# Editing a minibinder against NADH-flavin reductase

The target is NADH-flavin reductase from Lactobacillaceae, and the binder is a helical protein of 93 residues. All structures and outcomes here are computational predictions, untested by experiment.

Target sequence: MKLFILGATGRTGQELVRQALSDGHEVVAYVRSPEKLNSQEKLTIIQGTLEETTKLQQAMMSCDAVLVALGNPIKDSSADLFASFMPQLIKIMRLAAVSRIIVLSSLGTGETIRNVTYPYKIGVQTFLKGNQADHEKGERHLIASNLNWTLVYPGPLFDGPKTEHPLVRNAASGYKMPGAPRTNRADVAAVMLSQLNREESYQQKLLMCSKQKK

Starting binder sequence: EDEIDELYAYFIGKVEKNPEVFDEEMLEAFKNKDNMRAIFKDLSKIADLFEAGKITEDELDEALEKLAKESGYFDEEFAEFLMFLLYIIKFPY

This is the structural model for those sequences.
Amino acid sequence: MKLFILGATGRTGQELVRQALSDGHEVVAYVRSPEKLNSQEKLTIIQGTLEETTKLQQAMMSCDAVLVALGNPIKDSSADLFASFMPQLIKIMRLAAVSRIIVLSSLGTGETIRNVTYPYKIGVQTFLKGNQADHEKGERHLIASNLNWTLVYPGPLFDGPKTEHPLVRNAASGYKMPGAPRTNRADVAAVMLSQLNREESYQQKLLMCSKQKK
Amino acid sequence: EDEIDELYAYFIGKVEKNPEVFDEEMLEAFKNKDNMRAIFKDLSKIADLFEAGKITEDELDEALEKLAKESGYFDEEFAEFLMFLLYIIKFPY
């Protein structure tokens, strides 16, 4: 497939690019800082901002799917990234005739607060509150759209190797994620890529973490 | 040194802005600045070792369990959550 990736310079985004290319996909990485990515076969790097809508549309043309791994620091209280961008992205996707999108969220955003337990729930109610409110506002537009969206809600993110069997659960099942389940960014990328052609994931919210021994 | 002070100041500031989220025992434990700074220092070191690949997942779990027992305030899961929280504050990008 030809994949349009937003957030490709972030730690999860770099895993997405690496694994997508390894799986034989072509990648269009739309980034602010192209110097953070190395040139590779089947990788097209396009420098641009999220406000350059014509450039985004042109870069997205002929792609089969959009993968979003954008995020803001927890301390950046001025962030309204998802709230302001998601309606624009939906319009651009319609103009480019691209219907498949997979968006990286975080566990506890929106309705997935029902899927969190102590102690992670404390984080959602305090330290993560601003970033998850921004995500919820933006994701609401996507949920209301007719796009073939999937929202992925990982537990606390760490760097680490891809694991054999990351836990994946549909949020609608009522599954309760125990504690503060460690989630490797490599597993997030693998789970997102595994959903690309999975019609059962269309318009679904997926909880995930890396497998825990306890 | 001053990094740990900044982490504690951010942490306690968020706690005090959201007191309804915590029970009274937790609030009292969090206000013990010297104890919390020691816990944050140990958690930060454990997190750095784990990300550098210098300890395994089993060794990480053992370290978190030991810290939780020695603290007298937290279970292992809360210690792990605090480690994650410090990590995202310390490395926001």
């Amino acid at each position: 497939m030809k994949l349009f990736i937003l957030g490709a310079t972030g730690r999860t985004g770099q895993e997405l690019v690496r694994q997508a290319l390894s799986d034989g996909h072509e990648v269009v990485a739309y980034v602010r800082s192209p110097e953070k990515l190395n040139s590779q076969e089947k990788l097209t790097i396009i420098q641009g901002t999220l406000e350059e809508t014509t450039k985004l549309q042109q870069a997205m043309m002929s792609c089969d799917a959009v993968l979003v791994a954008l995020g803001n620091p927890i301390k950046d209280s001025s962030a309204d990234l998802f709230a302001s961008f998601m309606p624009q992205l939906i319009k651009i996707m319609r103009l480019a005739a691209v219907s498949r999108i997979i968006v990286l969220s975080s566990l506890g955003t929106g309705e997935t607060i029902r899927n969190v337990t102590y102690p992670y729930k404390i984080g959602v109610q305090t330290f993560l509150k601003g970033n998850q409110a921004d995500h919820e506002k933006g994701e609401r537009h996507l949920i209301a759209s007719n796009l073939n969206w999937t929202l992925v809600y990982p537990g606390p993110l760490f760097d680490g190797p891809k694991t054999e069997h990351p836990l994946v659960r549909n949020a609608a099942s009522g599954y309760k994620m125990p504690g503060a389940p460690r989630t490797n960014r490599a597993d997030v990328a693998a789970v997102m890529l595994s959903q690309l052609n999975r019609e059962e994931s269309y318009q679904q919210k997926l909880l995930m973490c890396s497998k825990q021994k306890k | 040194e001053d990094e740990i002070d900044e982490l504690y100041a951010y942490f306690i500031g968020k706690v005090e802005k959201n007191p309804e989220v915590f029970d009274e025992e937790m609030l009292e434990a969090f206000k013990n600045k010297d104890n919390m700074r020691a816990i944050f220092k140990d958690l930060s070191k454990i997190a750095d070792l784990f990300e550098a690949g210098k300890i395994t997942e089993d060794e990480l779990d053992e370290a978190l369990e030991k810290l939780a027992k020695e603290s007298g305030y937290f279970d292992e899961e809360f210690a792990e959550f605090l480690m994650f929280l410090l990590y995202i504050i310390k490395f926001p990008y």

The starting design sets helix 5 across the site, contacting target P119, Y120, G123 and F127 in a helical segment and I74, P156 and F158 in loops. Binder helix 1 and the following loop meet target I122, T126 and F127, while binder D61 and E80 form salt bridges with target R182. Each trial edits the running best and is compared with it. Because edits come in pairs, explanations for individual residues are inferences.

## Helix 5 and the surrounding contacts

Trial 1, E76I+L85R, is predicted to weaken binding. Both sites lie in helix 5, where E76 has no consistent target contact and L85 rests against target F127. The variant cannot be placed reliably, but putting a charge in this hydrophobic contact is a plausible cost.

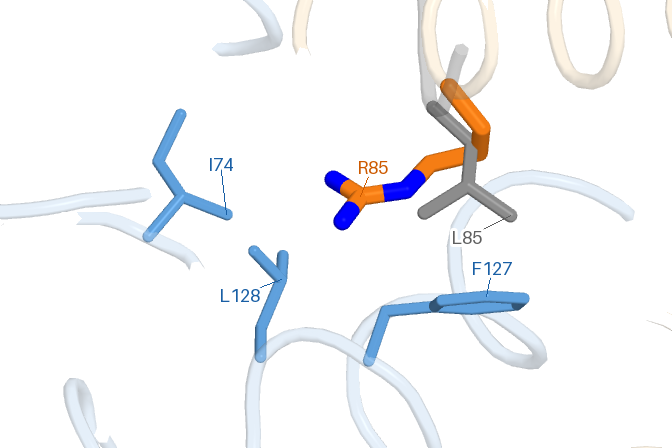
L85R is shown near target I74, F127 and L128, with the old side chain gray, the new one orange and target residues blue. In every panel, a dashed line is a polar contact in that particular model; the text follows the consensus of the predictions, so the two can differ.

In trial 2, E77I+I88F lowers predicted affinity. Beforehand, these helix 5 residues contact target P119 and I74, respectively. The variant's position is uncertain, so crowding by the larger ring at 88 is only a possibility.

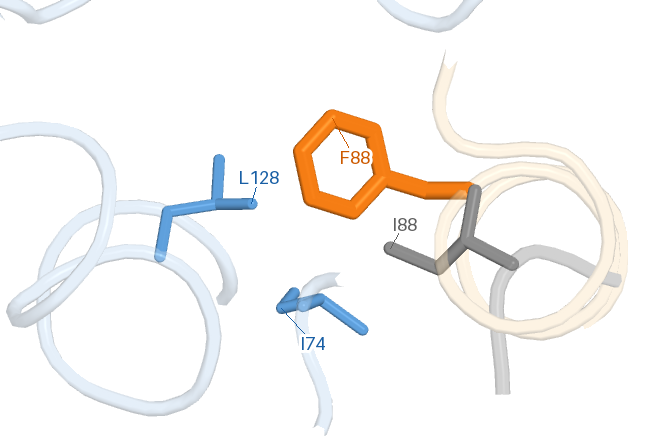
I88F is shown with target I74 and L128.

Trial 3, F22Y+M83A, is predicted to be strongly deleterious. Loop residue F22 originally meets target I122 and T126, and M83 in helix 5 meets target F158. No dependable arrangement emerges, although alanine would offer F158 much less nonpolar surface.

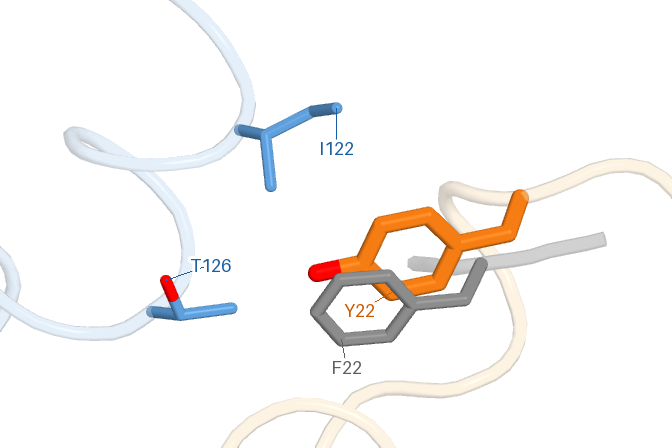
F22Y is shown with target I122 and T126.

Predicted binding is greatly reduced by L64Q+P92L in trial 4. L64 in helix 4 has no regular target contact, while P92 in the terminal loop lies against target P73. The variant's placement is unresolved. Glutamine might disturb the binder's own packing, or the loop might need proline's rigidity.

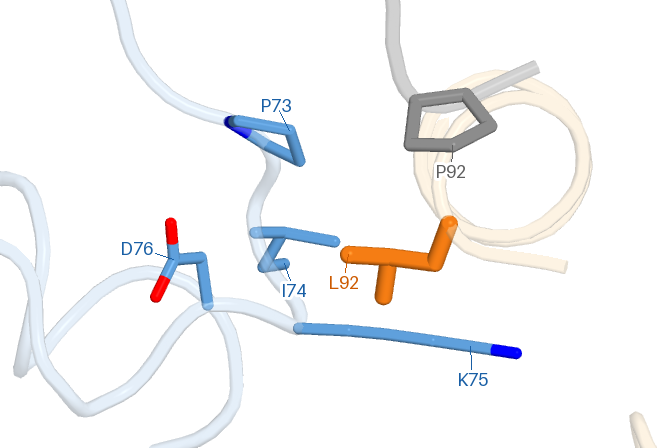
P92L, overlaid on the earlier design's pose, is shown with target P73, I74, K75 and D76.

Trial 5, M26Y+F78M, is predicted to be neutral. Y26 in helix 2 gains a hydrogen bond and packing with target Y118. In helix 5, M78 keeps phenylalanine's contact with Y118 but loses target P119, and binder V21 loses target T126. The gains and losses may cancel.

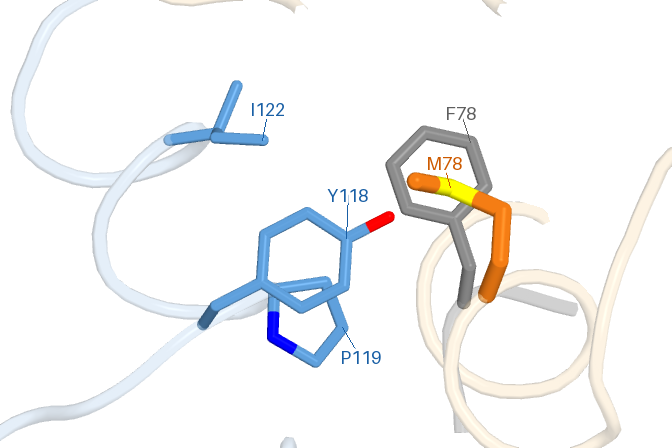
F78M is shown with target Y118, P119 and I122.

With E76K+I88L in trial 6, predicted binding is essentially unchanged. Position 76 makes no lasting contact with either charge, and leucine preserves the contact of 88 with target I74, as expected of a similarly sized aliphatic residue. The starting design remains the running best.

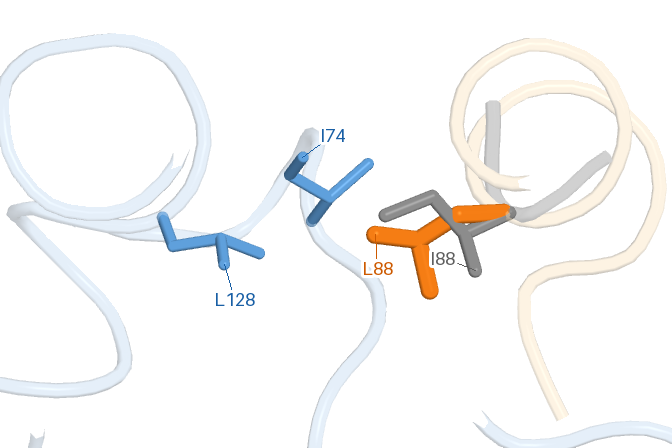
I88L is shown with target I74 and L128.

## The target's helical face and the loops around F158 and R182

Trial 7, V21F+F50Y, is predicted to strengthen binding. Loop residue F21 meets the same target residues as valine, I122, Q125 and T126, with a broader side chain. In helix 3, F50 only grazes target R182, whereas Y50 contacts target G160, P161 and N184 and hydrogen bonds to N184, suggesting a use for its hydroxyl.

Binder E77 and E80 also gain contacts, including a salt bridge from E80 to target K211, while binder Y10 loses target K75 and F22 loses T126. Both edits enter the running best.

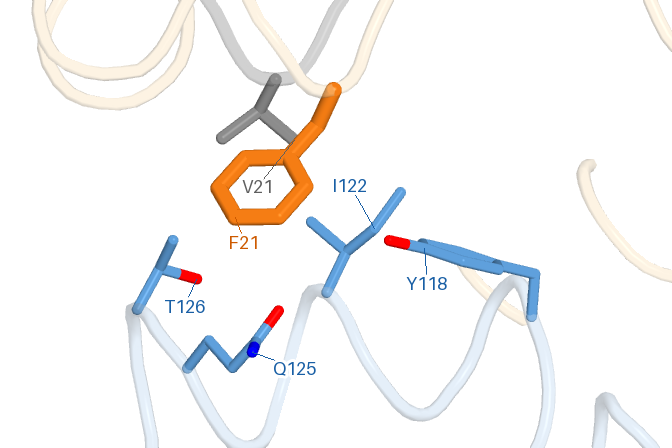
V21F is shown with target Y118, I122, Q125 and T126, with the old binder overlaid on the new pose.

In trial 8, D61W+I89A is predicted to destabilize the complex severely. The edits remove the helix 4 carboxylate that pairs with target R182 and shorten the helix 5 side chain that meets target K75. Either loss could matter, and the variant cannot be positioned with confidence.

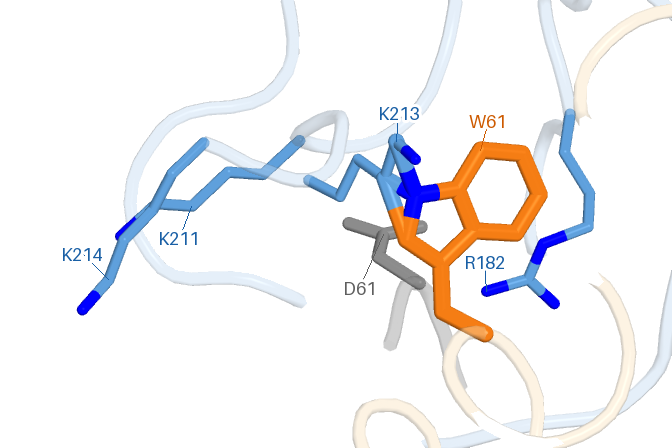
D61W is shown with target R182, K211, K213 and K214.

Predicted affinity is lower with E80W+F84Y, both in helix 5, in trial 9. W80 lies against target P156, A180, P181 and R182 but gives up the salt bridges to R182 and K211. Y84 retains target P156 and F158. Binder F81 gains target F127, but binder Y50 and E51 lose hydrogen bonds to target N184 and D159. The added bulk apparently does not repay the lost polar interactions.

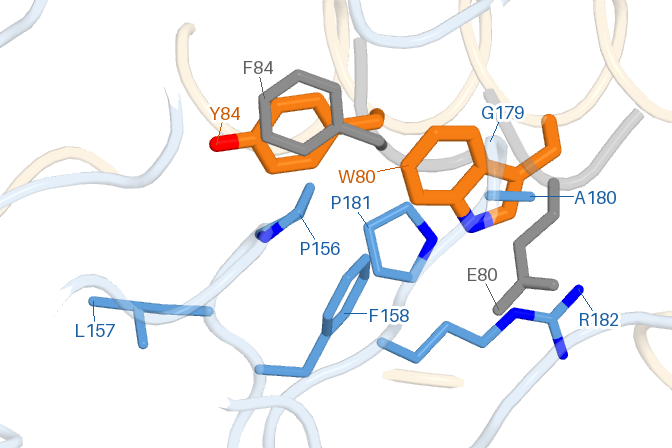
E80W+F84Y is shown with target P156, F158, A180, P181 and R182.

Trial 10, E51Q+Y93A, leaves predicted binding about the same. In helix 3, Q51 removes a negative charge near target D159, keeps the hydrogen bond to its backbone and shifts its packing from D159 to F158. The terminal Y93 only brushes the target, and A93 makes a backbone hydrogen bond to target R11. Binder Y87 loses F158, perhaps offsetting these gains, and neither edit is retained.

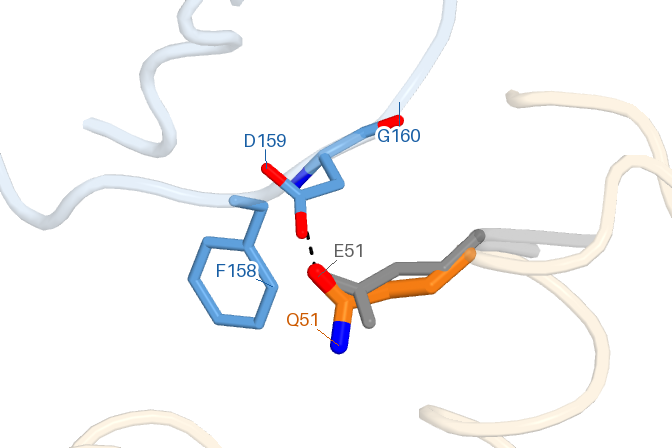
E51Q is shown with target F158, D159 and G160.

E57L+L85S, in trial 11, is predicted to be deleterious. In helix 4, leucine cannot reproduce the salt bridge from E57 to target R182 and makes only marginal contact. S85 still reaches target F127 but offers less hydrophobic surface, and binder Y50 loses target G160.

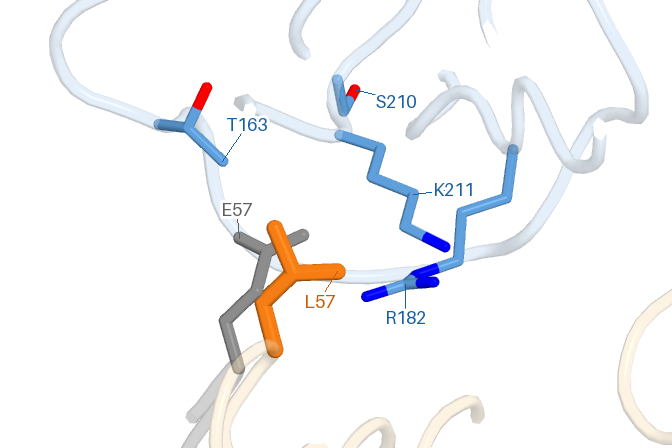
E57L is shown with target T163, R182, S210 and K211.

Trial 12, E51N+Y87V, raises predicted affinity. N51 keeps the packing and backbone hydrogen bond with target D159 without the adjacent like charge. V87 in helix 5 maintains tyrosine's contact with target F158, which binder Y50 now reaches too. Q51 also removes the charge, with no net gain in its trial, so asparagine's shorter length or the edit at 87 may matter. Both edits are carried forward.

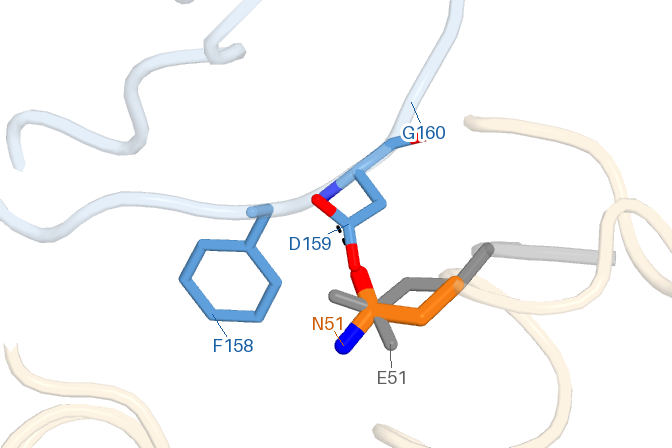
E51N is shown with target F158, D159 and G160.

In trial 13, F21Y+Y50T is predicted to weaken binding sharply. Y21 keeps the contacts with target I122, Q125 and T126. T50 retains target F158 but loses G160 and the hydrogen bond to N184. Binder F84 gains target L128, yet N51 separates from D159 and E80 loses its salt bridge to K211. This suggests that tyrosine's reach at 50 helps seat this side of the interface.

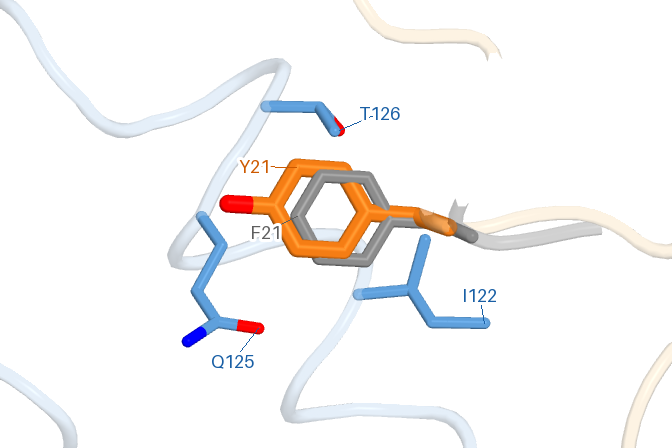
F21Y is shown with target I122, Q125 and T126.

## The binder's terminal loop and its neighbors

Predicted binding is reduced in trial 14 by F22L+P92K. L22 no longer holds the contact with target I122, and K92 meets target I74 where proline met P73. Binder F84 loses target A180, P181 and R182, while Y50, E57 and E80 gain contacts. Together with trials 3 and 4, this is consistent with a preference for the original residues at 22 and 92.

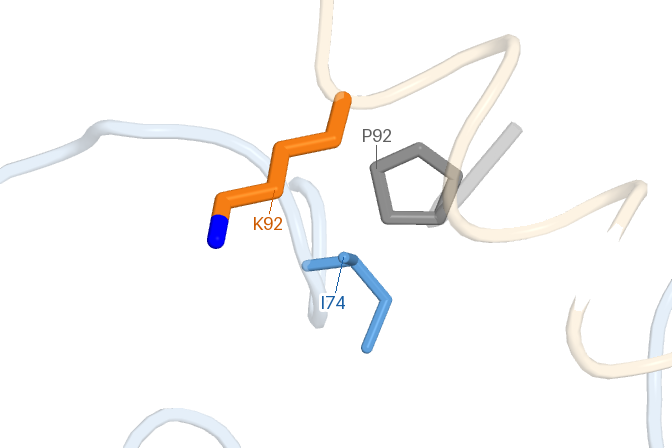
P92K is shown with target I74, with the old binder overlaid on the new pose.

Trial 15, M83N+Y93Q, gives much lower predicted affinity. In the running best, M83 contacts target F158, while Y93 lies against target G71 and N72 and hydrogen bonds to H135. The variant has no reliable placement. Losing methionine beside F158 is a suspect shared with trial 3, although Y93 is more engaged here than in trial 10 and could also contribute.

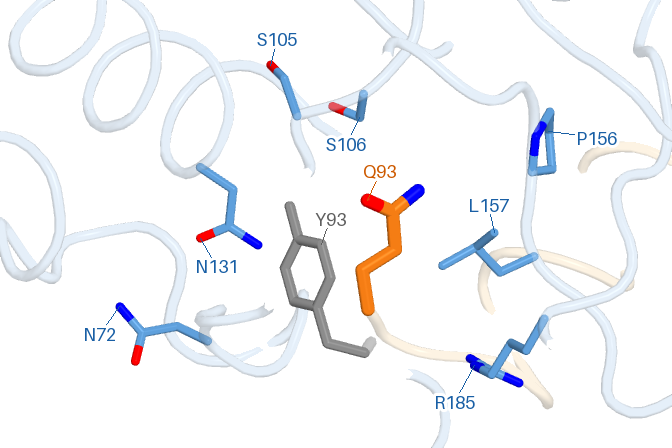
Y93Q is shown with target N72, S105, S106, N131 and R185.

Trial 16, F84G+F91Y, is predicted to be beneficial. F84 contacts target P156, F158, A180, P181 and R182, whereas glycine only skims P156 and F158. Loop residue Y91 preserves phenylalanine's contact with target R11 and backbone hydrogen bond to R185. Elsewhere, binder Y50 gains packing with target N184, N51 with F158 and E80 with R182. Removing the ring may let these neighbors settle closer, but the contacts do not clearly explain the gain. Both edits are kept.

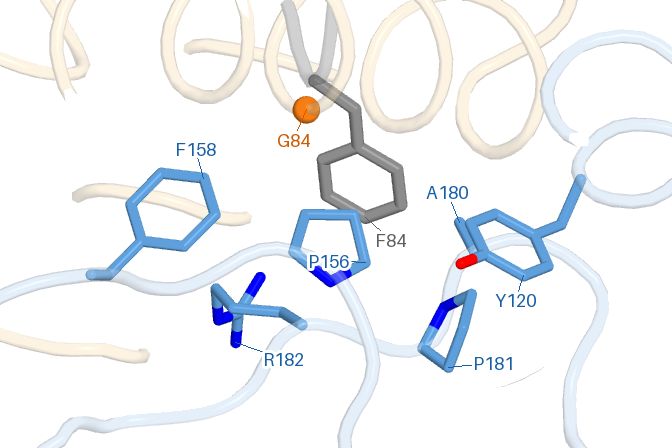
F84G is shown with target Y120, P156, F158, A180, P181 and R182.

## What the target wants from a binder

The best design overall carries V21F+F50Y+E51N+F84G+Y87V+F91Y. Its predicted binding is greatly improved over the start, and its interface is modelled with confidence.

Final binder sequence: EDEIDELYAYFIGKVEKNPEFFDEEMLEAFKNKDNMRAIFKDLSKIADLYNAGKITEDELDEALEKLAKESGYFDEEFAEFLMGLLVIIKYPY

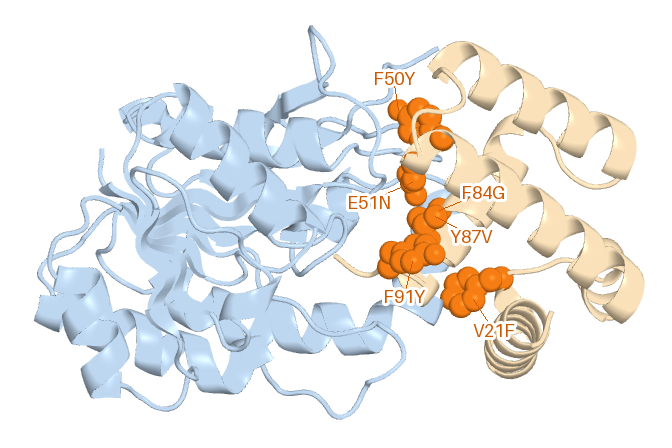
The final complex shows the target in pale blue, the binder in pale orange and the side chains that differ from the start as orange spheres.

The predictions favor hydrophobic coverage of the target's helical face, with binder F21, F22 and F81 around I122 and binder L85 against F127. They favor nonpolar residues at binder 83 and 87 beside target F158, isoleucine or leucine at 88 beside I74, isoleucine at 89 beside K75, and proline at 92 against P73. Glycine is accommodated at 84, so filling that space appears unnecessary.

On the polar side, the predictions favor acidic binder residues at 57, 61 and 80 near target R182, tyrosine at 50 reaching N184, and asparagine at 51 bonding to the D159 backbone. They argue against trading those carboxylates for hydrophobic groups, shortening 50 or 83, making 85 polar, or replacing F22 or P92. Each preference rests on paired edits and remains provisional.